User: The target is a BFN domain-containing protein from the Asgard group, possibly just one domain of it.

Target: MKPLLDYDFEVGPVVIDKEGATSAIILHLTPGEPVVFPAEFVADIGEKAGLVVMHHKDRVVKIFPVANEDIYLLRIEISDLSRNFLKQLNFAFNDAKLSDIIFTTGVCLRGERCYYECYFIPDQLVVTLNELEDSLKKIPGVSRVVLKKVS

Starting minibinder: MKEYDIKDKLPPDYSAEVEDEEEDEENDFFIAELLVKDKDGKVKGKIIFFAKGDQETFFPEDIEE

Here is the predicted structure of the unmutated complex.
């Protein structure tokens, strides 16, 4: 039990009005210190774990509730984004049975490359992760593939 | 008719107009190319949209002011 200060500021539970479309609070963010969400927010999530994604361009943190923590990031750097590229990407996903996707994002940098990022759970794959990576590298327009486990 | 949630990705008074769409239910994809126009109707850029399953991905370009 930690000792209390002379001016003990205990913030009790926030009562959240669920009649609206959203609920909001202000949390203070201090680097290196935990961020603690109200118990009511966590209870509404309904899972014991979440994939936390920092969307750097927007400076937004997203939390995706997950029941399975075996999650991988696939990032494809694209030098020639086209409809035909996206169709080939889609066929590669279908061939590998990559279907348990949590979150995707895309961006194109002016005068530079596009990328596609996909956070997924590999349980339904019918190929190895190495075979998936190799097949994606063969798609015309791919300049780099990164495949790594989220930790 | 597909409705695209893109208003918050455009500068004020800009619009997006569908130039081309391709859907393939058998292979589970939908792809659209959207022209971005300024308030005067001048083309300022293009956005590519890719949907597979319940995932929707935009590939926004930097849009000229």
């Amino acid at each position: 039990m930690k000792p209390l200060l002379d001016y003990d500021f205990e913030v009790g539970p926030v009562v959240i009005d669920k009649e609206g479309a959203t609920s909001a609070i202000i949390l203070h963010l201090t680097p290196g210190e935990p961020v603690v969400f109200p118990a009511e927010f966590v209870a509404d999530i309904g899972e014991k774990a979440g994939l936390v994604v920092m969307h750097h361009k927007d400076r937004v943190v997203k939390i995706f509730p997950v029941a399975n923590e075996d999650i991988y990031l696939l990032r494809i750097e694209i030098s020639d984004l086209s409809r035909n590229f996206l169709k080939q990407l889609n066929f590669a996903f279908n061939d590998a049975k990559l279907s348990d996707i949590i979150f995707t994002t895309g961006v194109c940098l002016r005068g530079e490359r596009c990328y596609y990022e996909c956070y997924f759970i590999p349980d339904q794959l019918v190929v190895t992760l190495n075979e998936l990576e190799d097949s994606l590298k063969k798609i015309p327009g791919v300049s780099r593939v990164v495949l790594k486990k989220v930790s | 008719m597909k409705e695209y949630d893109i208003k918050d990705k455009l500068p004020p008074d800009y619009s997006a107009e569908v130039e081309d769409e391709e859907e393939d239910e058998e292979n589970d994809f939908f792809i659209a190319e959207l022209l971005v126009k300024d308030k005067d109707g001048k083309v300022k850029g293009k956005i590519i949209f890719f949907a597979k399953g319940d995932q929707e991905t935009f590939f926004p370009e930097d849009i000229e002011e």

How does this design sit?

Reply: Every structure and outcome here is a computational prediction, not an experimental measurement. Residues numbered above 65 are the target's; lower ones are the binder's unless stated otherwise.

The binder lays four strands against a target helix and the neighbouring strands. Its acidic D20, E22 and E33 pair with target R83, while I31, I48, F50 and F59 cover a hydrophobic patch around L81, L86 and Y116. N27 and K52 hydrogen-bond to N90 and N94, and the fourth strand follows the target from I101 to C108. This design is the first reference, and any variant that improves on the reference replaces it.

User: F50 packs against target L86, N90 and Y116, and Q55 hydrogen-bonds to the backbone of I101 and T104. How would F50V with Q55S change the interaction?

Reply: It is predicted to weaken it greatly, and no reliable pose emerges. Both side chains shrink, plausibly leaving gaps, but their effects can't be separated.

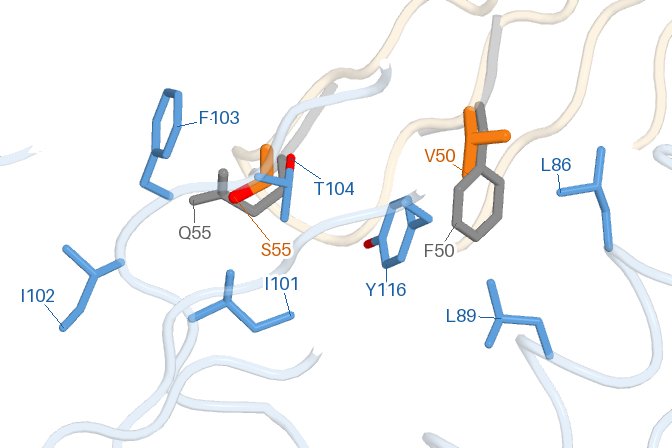
F50V and Q55S near target L86, T104 and Y116, with old side chains gray, new ones orange and target residues blue. Each close-up shows one of several predicted models, with close polar atoms joined by dashes; the description keeps to bonds found in a majority of the models.

User: P60 makes a backbone hydrogen bond with target C108. Is P60Q, with F50Q at the hydrophobic patch, expected to enhance or reduce affinity?

Reply: It is expected to reduce it sharply. Q50 reaches L86 and hydrogen-bonds to N90 but misses Y116, and Q60 loses the backbone bond. Either loss could be responsible.

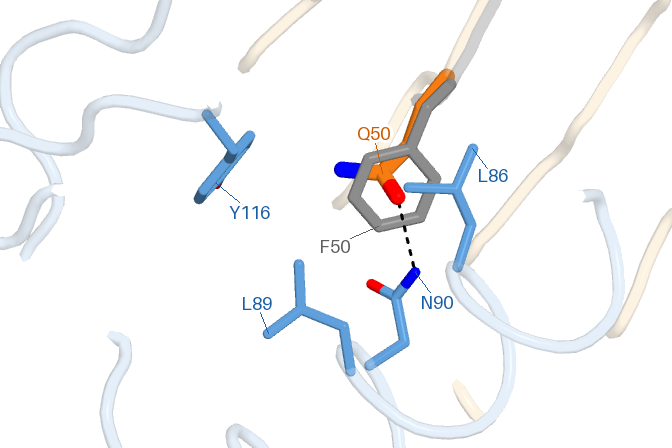
F50Q among target L86, N90 and Y116.

User: I6 has no steady target contact, and I48 rests on target L81. Is the I6V, I48M variant tighter or looser?

Reply: Tighter, by prediction, so it becomes the reference. V6 stays off the interface, while M48 reaches S82 and R83 as well as L81. Methionine's flexible length may suit this edge of the patch, though neither mutation is tried alone.

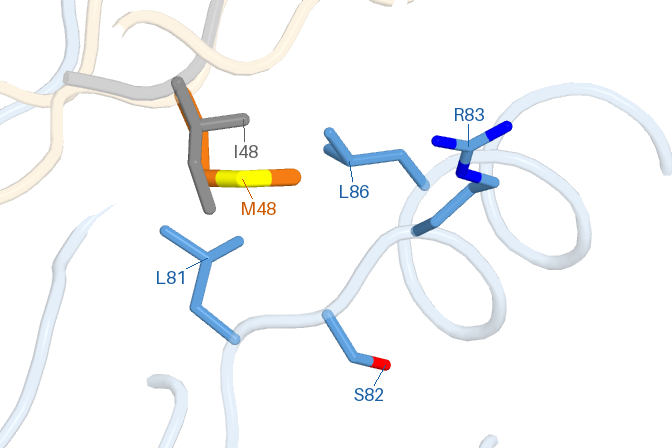
I48M beside target L81, S82 and R83.

User: N27's backbone bonds to target N90 and N94, and F59 lies on L81, L86, G106 and Y116. Assess whether N27D with F59Y damages binding.

Reply: It does; predicted binding suffers badly. D27 only grazes the asparagines, and E33 loses its salt bridge to R83. Y59 keeps the old contacts and adds C108 and C114, but burying its hydroxyl could carry a cost too.

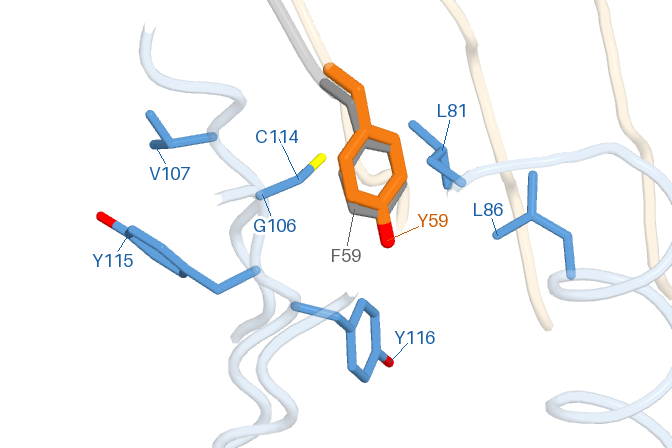
F59Y among target L81, L86, C114 and Y116.

User: M48 spans target L81 to R83, and F50 spans L86, N90 and Y116. Would M48K with F50L make the binder worse or better?

Reply: Worse, in the model. K48 retains only L81, and L50 only L86. Leucine covers less than the ring does, and lysine brings a positive charge near R83, so both may contribute.

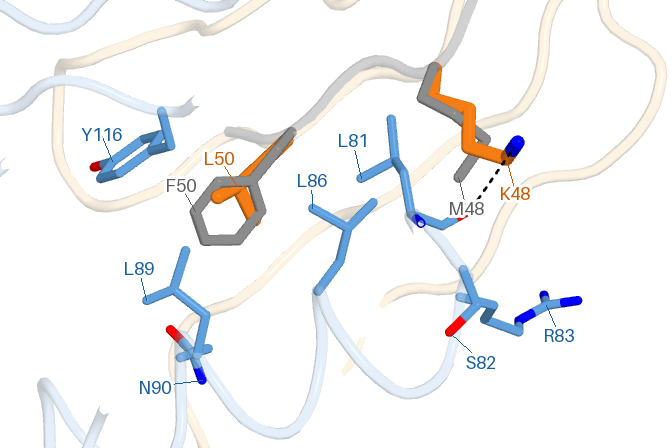
M48K and F50L near target L81, R83, L86 and Y116.

User: E21 makes no lasting target contact. How would E21R change the interaction?

Reply: It would weaken the computed binding. R21 brushes target R83, and D20 stops packing there. A positive charge probably undermines the acidic cluster that attracts this arginine.

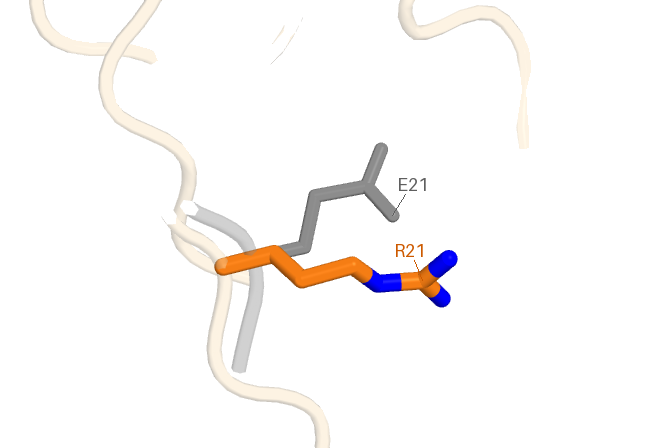
E21R, with no target residue near enough to draw.

User: Q55 bonds to the target backbone at I101, I102 and T104, while E56 just skims T104. Is Q55Y with E56G expected to enhance or reduce affinity?

Reply: A large reduction is expected. Y55 keeps only the bond to I101, and G56 still skims T104. Tyrosine may not match glutamine's amide as a backbone partner, and glycine may loosen the strand.

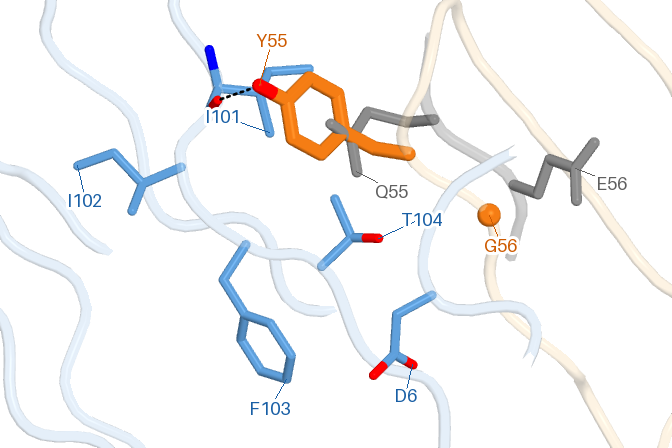
Q55Y and E56G along target I101 to T104.

User: K52 hydrogen-bonds to target N90 and N94 and leans on F93. Is the K52A variant tighter or looser?

Reply: It is modelled as looser. A52 hardly reaches N90, and F50 slips off Y116. Lysine apparently serves twice, with its amine for bonding and its long stem for packing.

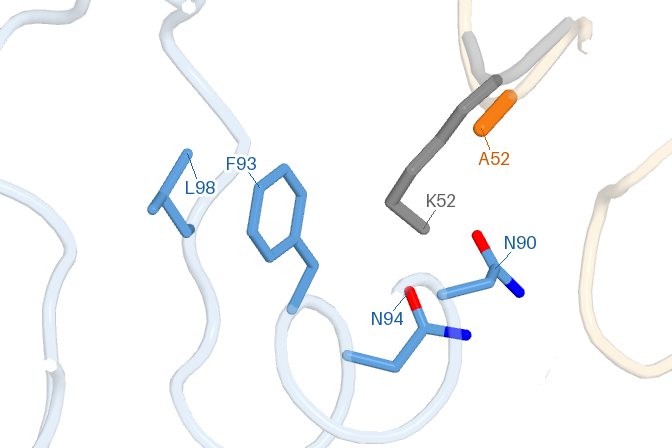
K52A facing target N90, F93 and N94.

User: E56 and E61 make only glancing contact, with target T104 and C108 respectively. Assess whether E56Y with E61V damages binding.

Reply: It doesn't; predicted binding is about level, and the reference stays. Y56 makes little contact, while V61 packs against C108 and G111. The pose shifts, with K46 gaining a salt bridge to E112 as E33 loses its own to R83, so gains and losses may cancel.

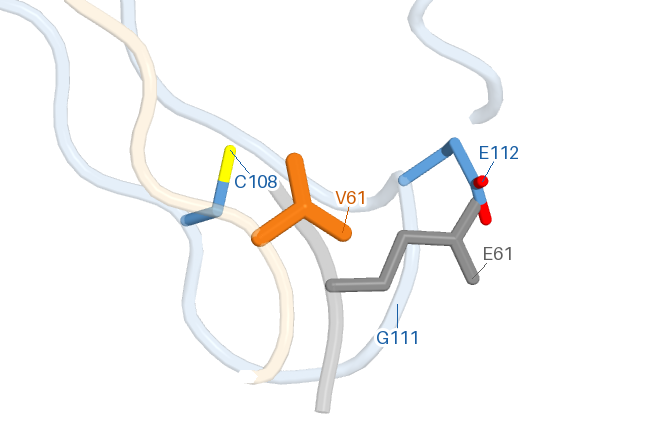
E61V beside target C108, G111 and E112.

User: F29 lies against target K87 and N90, and E64 has no regular partner. Would F29R with E64M be worse or better?

Reply: Far worse, by prediction, with no dependable pose. Arginine beside K87 could be repelled, although E64M's share is unknown.

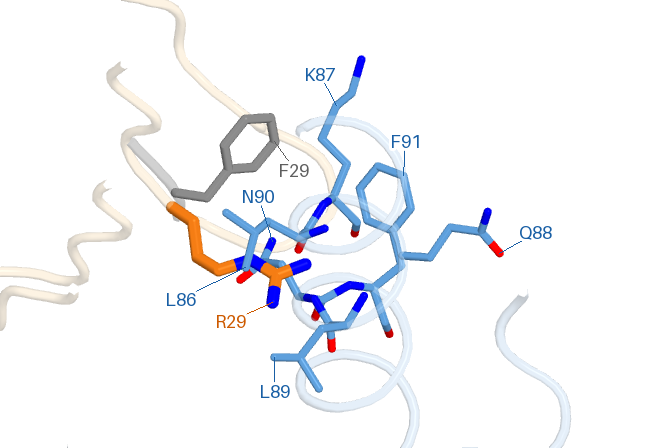
F29R laid onto the earlier design's pose, near target K87, N90 and F91.

User: D20 forms a salt bridge with target R83, and Q55 holds the backbone from I101 to T104. How would D20Y with Q55G change the interaction?

Reply: It is predicted to weaken it. Y20 packs against R83 and hydrogen-bonds to K87, but the salt bridge goes, and G55 loses the backbone bonds. The new contacts seem not to repay those losses.

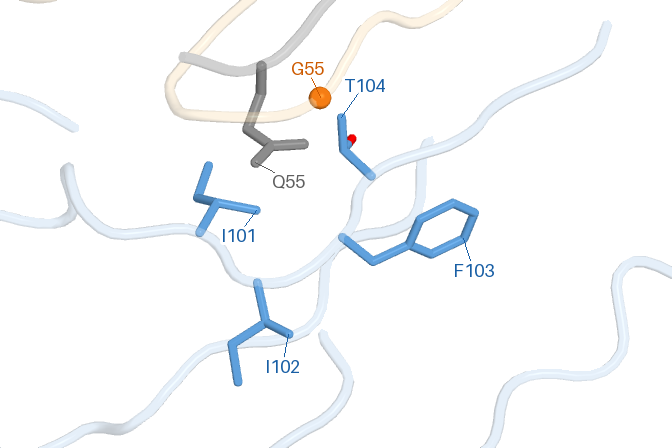
Q55G opposite target I101 to T104.

User: Take E56Y alone, at the position skimming target T104. Is it expected to enhance or reduce affinity?

Reply: It is expected to reduce it. Y56 also just skims T104, so the contacts don't explain the drop. The result suggests that E61V offsets a penalty in the earlier pair.

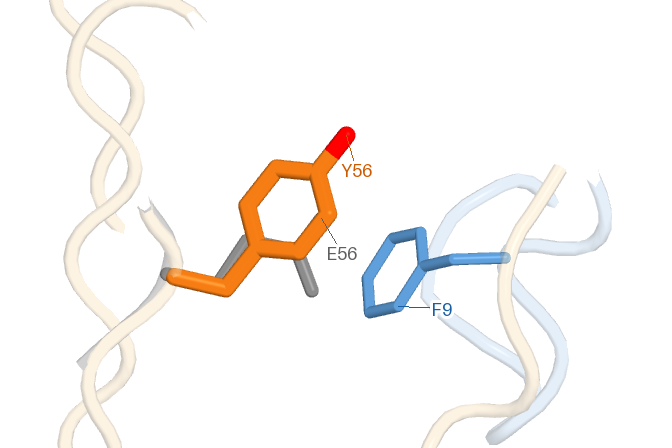
E56Y with target F9, the old binder laid onto the new pose.

User: D28 has only a faint contact with target N90. Is the D28S variant tighter or looser?

Reply: Much looser, in the prediction. S28 has no steady contact, and neighbouring N27 loses its backbone bonds to N90 and N94 and its packing on F91. Aspartate may hold that loop in shape.

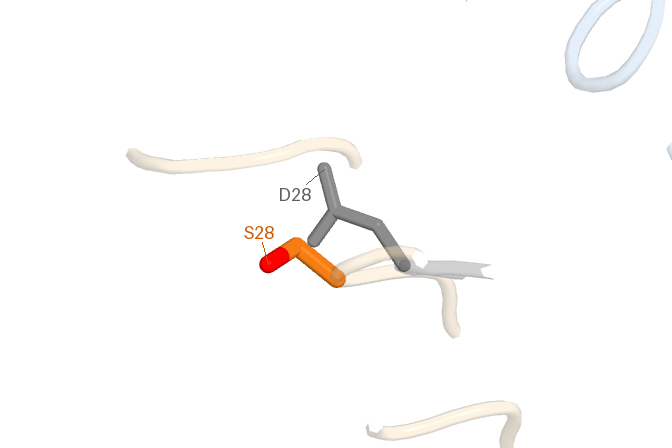
D28S, with no target residue within drawing range.

User: Assess whether F29T, replacing the ring against target K87 and N90, damages binding.

Reply: It does; modelled binding suffers. T29 hydrogen-bonds to N90 but leaves K87, and N27 again loses its backbone bonds. A broad ring probably covers this helix surface better than a short polar group.

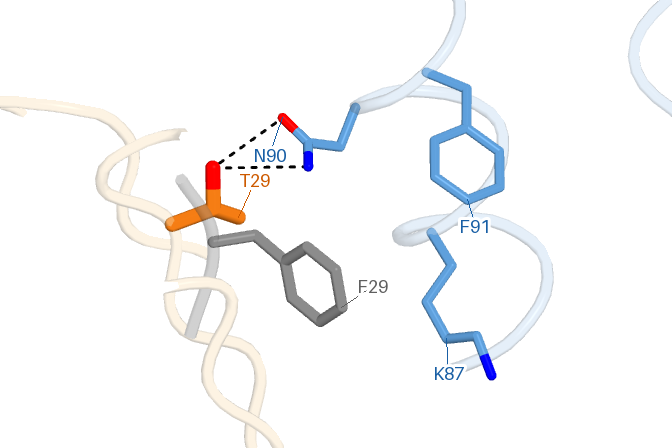
F29T near target K87, N90 and F91.

User: Would F59M, replacing the ring on target L81, L86, G106 and Y116, be worse or better?

Reply: Worse, as computed. M59 reaches I78, C108 and C114 but gives up L86, and N27's backbone bonds disappear. A rigid ring may seat the binder better than a flexible chain does.

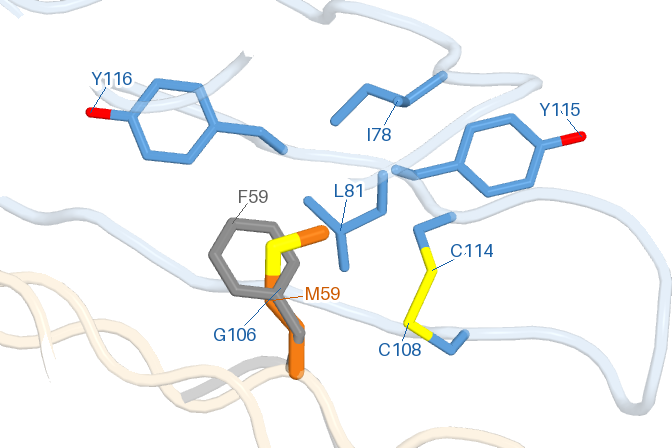
F59M among target I78, L81, C108 and Y116.

User: How would F29Y, at the ring touching target K87 and N90, change the interaction?

Reply: It is predicted to strengthen it, and this variant becomes the reference. Y29 keeps both contacts and adds F91. Tyrosine likely preserves the flat packing that threonine lacks while reaching further along the helix.

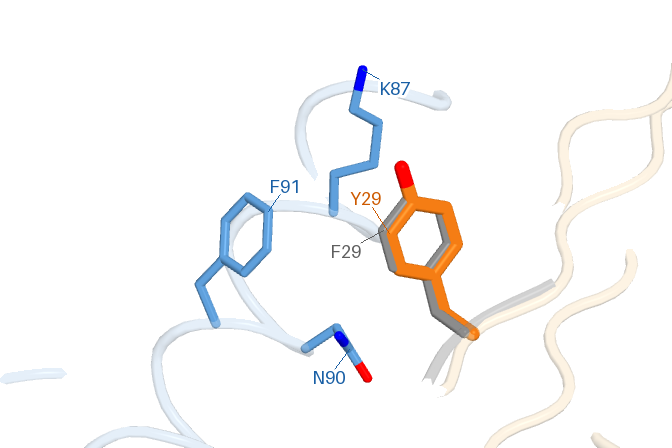
F29Y against target K87, N90 and F91.

User: E61 only brushes target C108 and R110. Is E61I expected to enhance or reduce affinity?

Reply: It is expected to enhance it, so it is carried forward. I61 packs against C108, G111 and E112, K46 pairs with E112, and D62 bonds to G111's backbone. These seem to outweigh losing P60's bond to C108 and D62's salt bridge to target K57. As with valine, a branched hydrophobe probably fits here, and removing an acid near E112 may help.

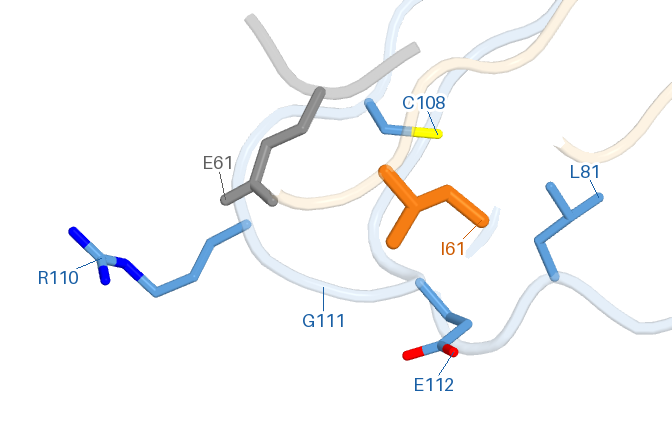
E61I beside target C108, G111 and E112.

User: D20 still pairs with target R83. Is the D20P variant tighter or looser?

Reply: It is predicted to be far looser. P20 makes no steady contact, E22 also loses its bridge to R83, and N27's backbone bonds go. Proline removes the charge and, lacking a backbone NH, probably distorts the strand.

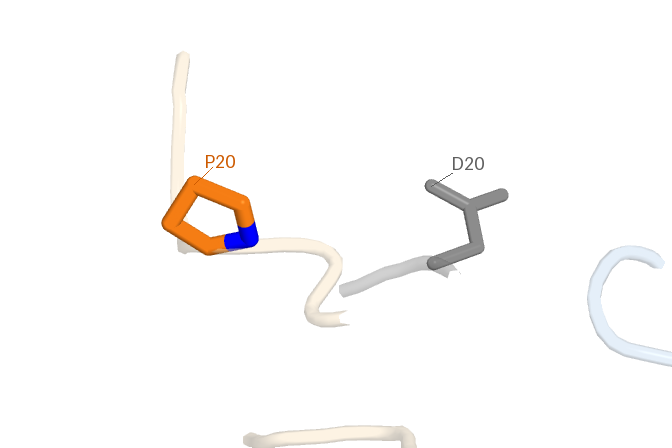
D20P with the old binder laid onto the new pose and no target residue close enough to draw.

User: I31 packs against target R83, L86 and K87, and E56 remains at the fringe of T104. Assess whether I31M with E56P damages binding.

Reply: It does; predicted binding suffers. P56 gains a backbone bond to T104, but M31 loses K87, and Y29 comes off F91. Both replacements favor a strand less than the originals, which may matter, but neither is isolated.

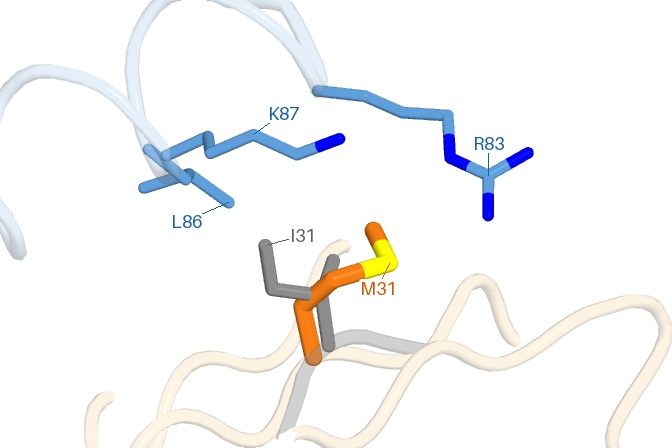
I31M against target R83, L86 and K87.

User: Which design comes out best, and what does this target want?

Reply: The best carries I6V, I48M, F29Y and E61I. It is predicted to bind far better than the start, with a confidently modelled interface.

Final design: MKEYDVKDKLPPDYSAEVEDEEEDEENDYFIAELLVKDKDGKVKGKIMFFAKGDQETFFPIDIEE

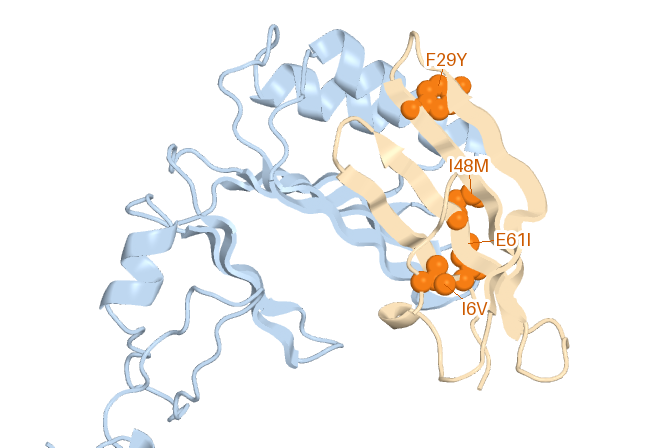
The final complex, with the target pale blue, the binder pale orange and side chains that differ from the start as orange spheres.

The predictions favor a hydrophobic centre, with F50, F59, I31 and M48 over target L81, L86 and Y116, though the evidence at 31, 48 and 50 comes only from paired mutations. At the edges, they favor tyrosine at 29, reaching F91, and a branched hydrophobe at 61, against C108 and G111.

Around that centre, they favor acids at 20, 22 and 33 facing R83, lysine at 52 for N90 and N94, and probably glutamine at 55 for the target backbone near I101. D28 and E56 are worth keeping despite their scant contact, as is the loop shape that lets N27's backbone bond to the helix.

They disfavor positive charge near R83 and K87, proline in the strands, and smaller or more flexible replacements for the aromatic rings.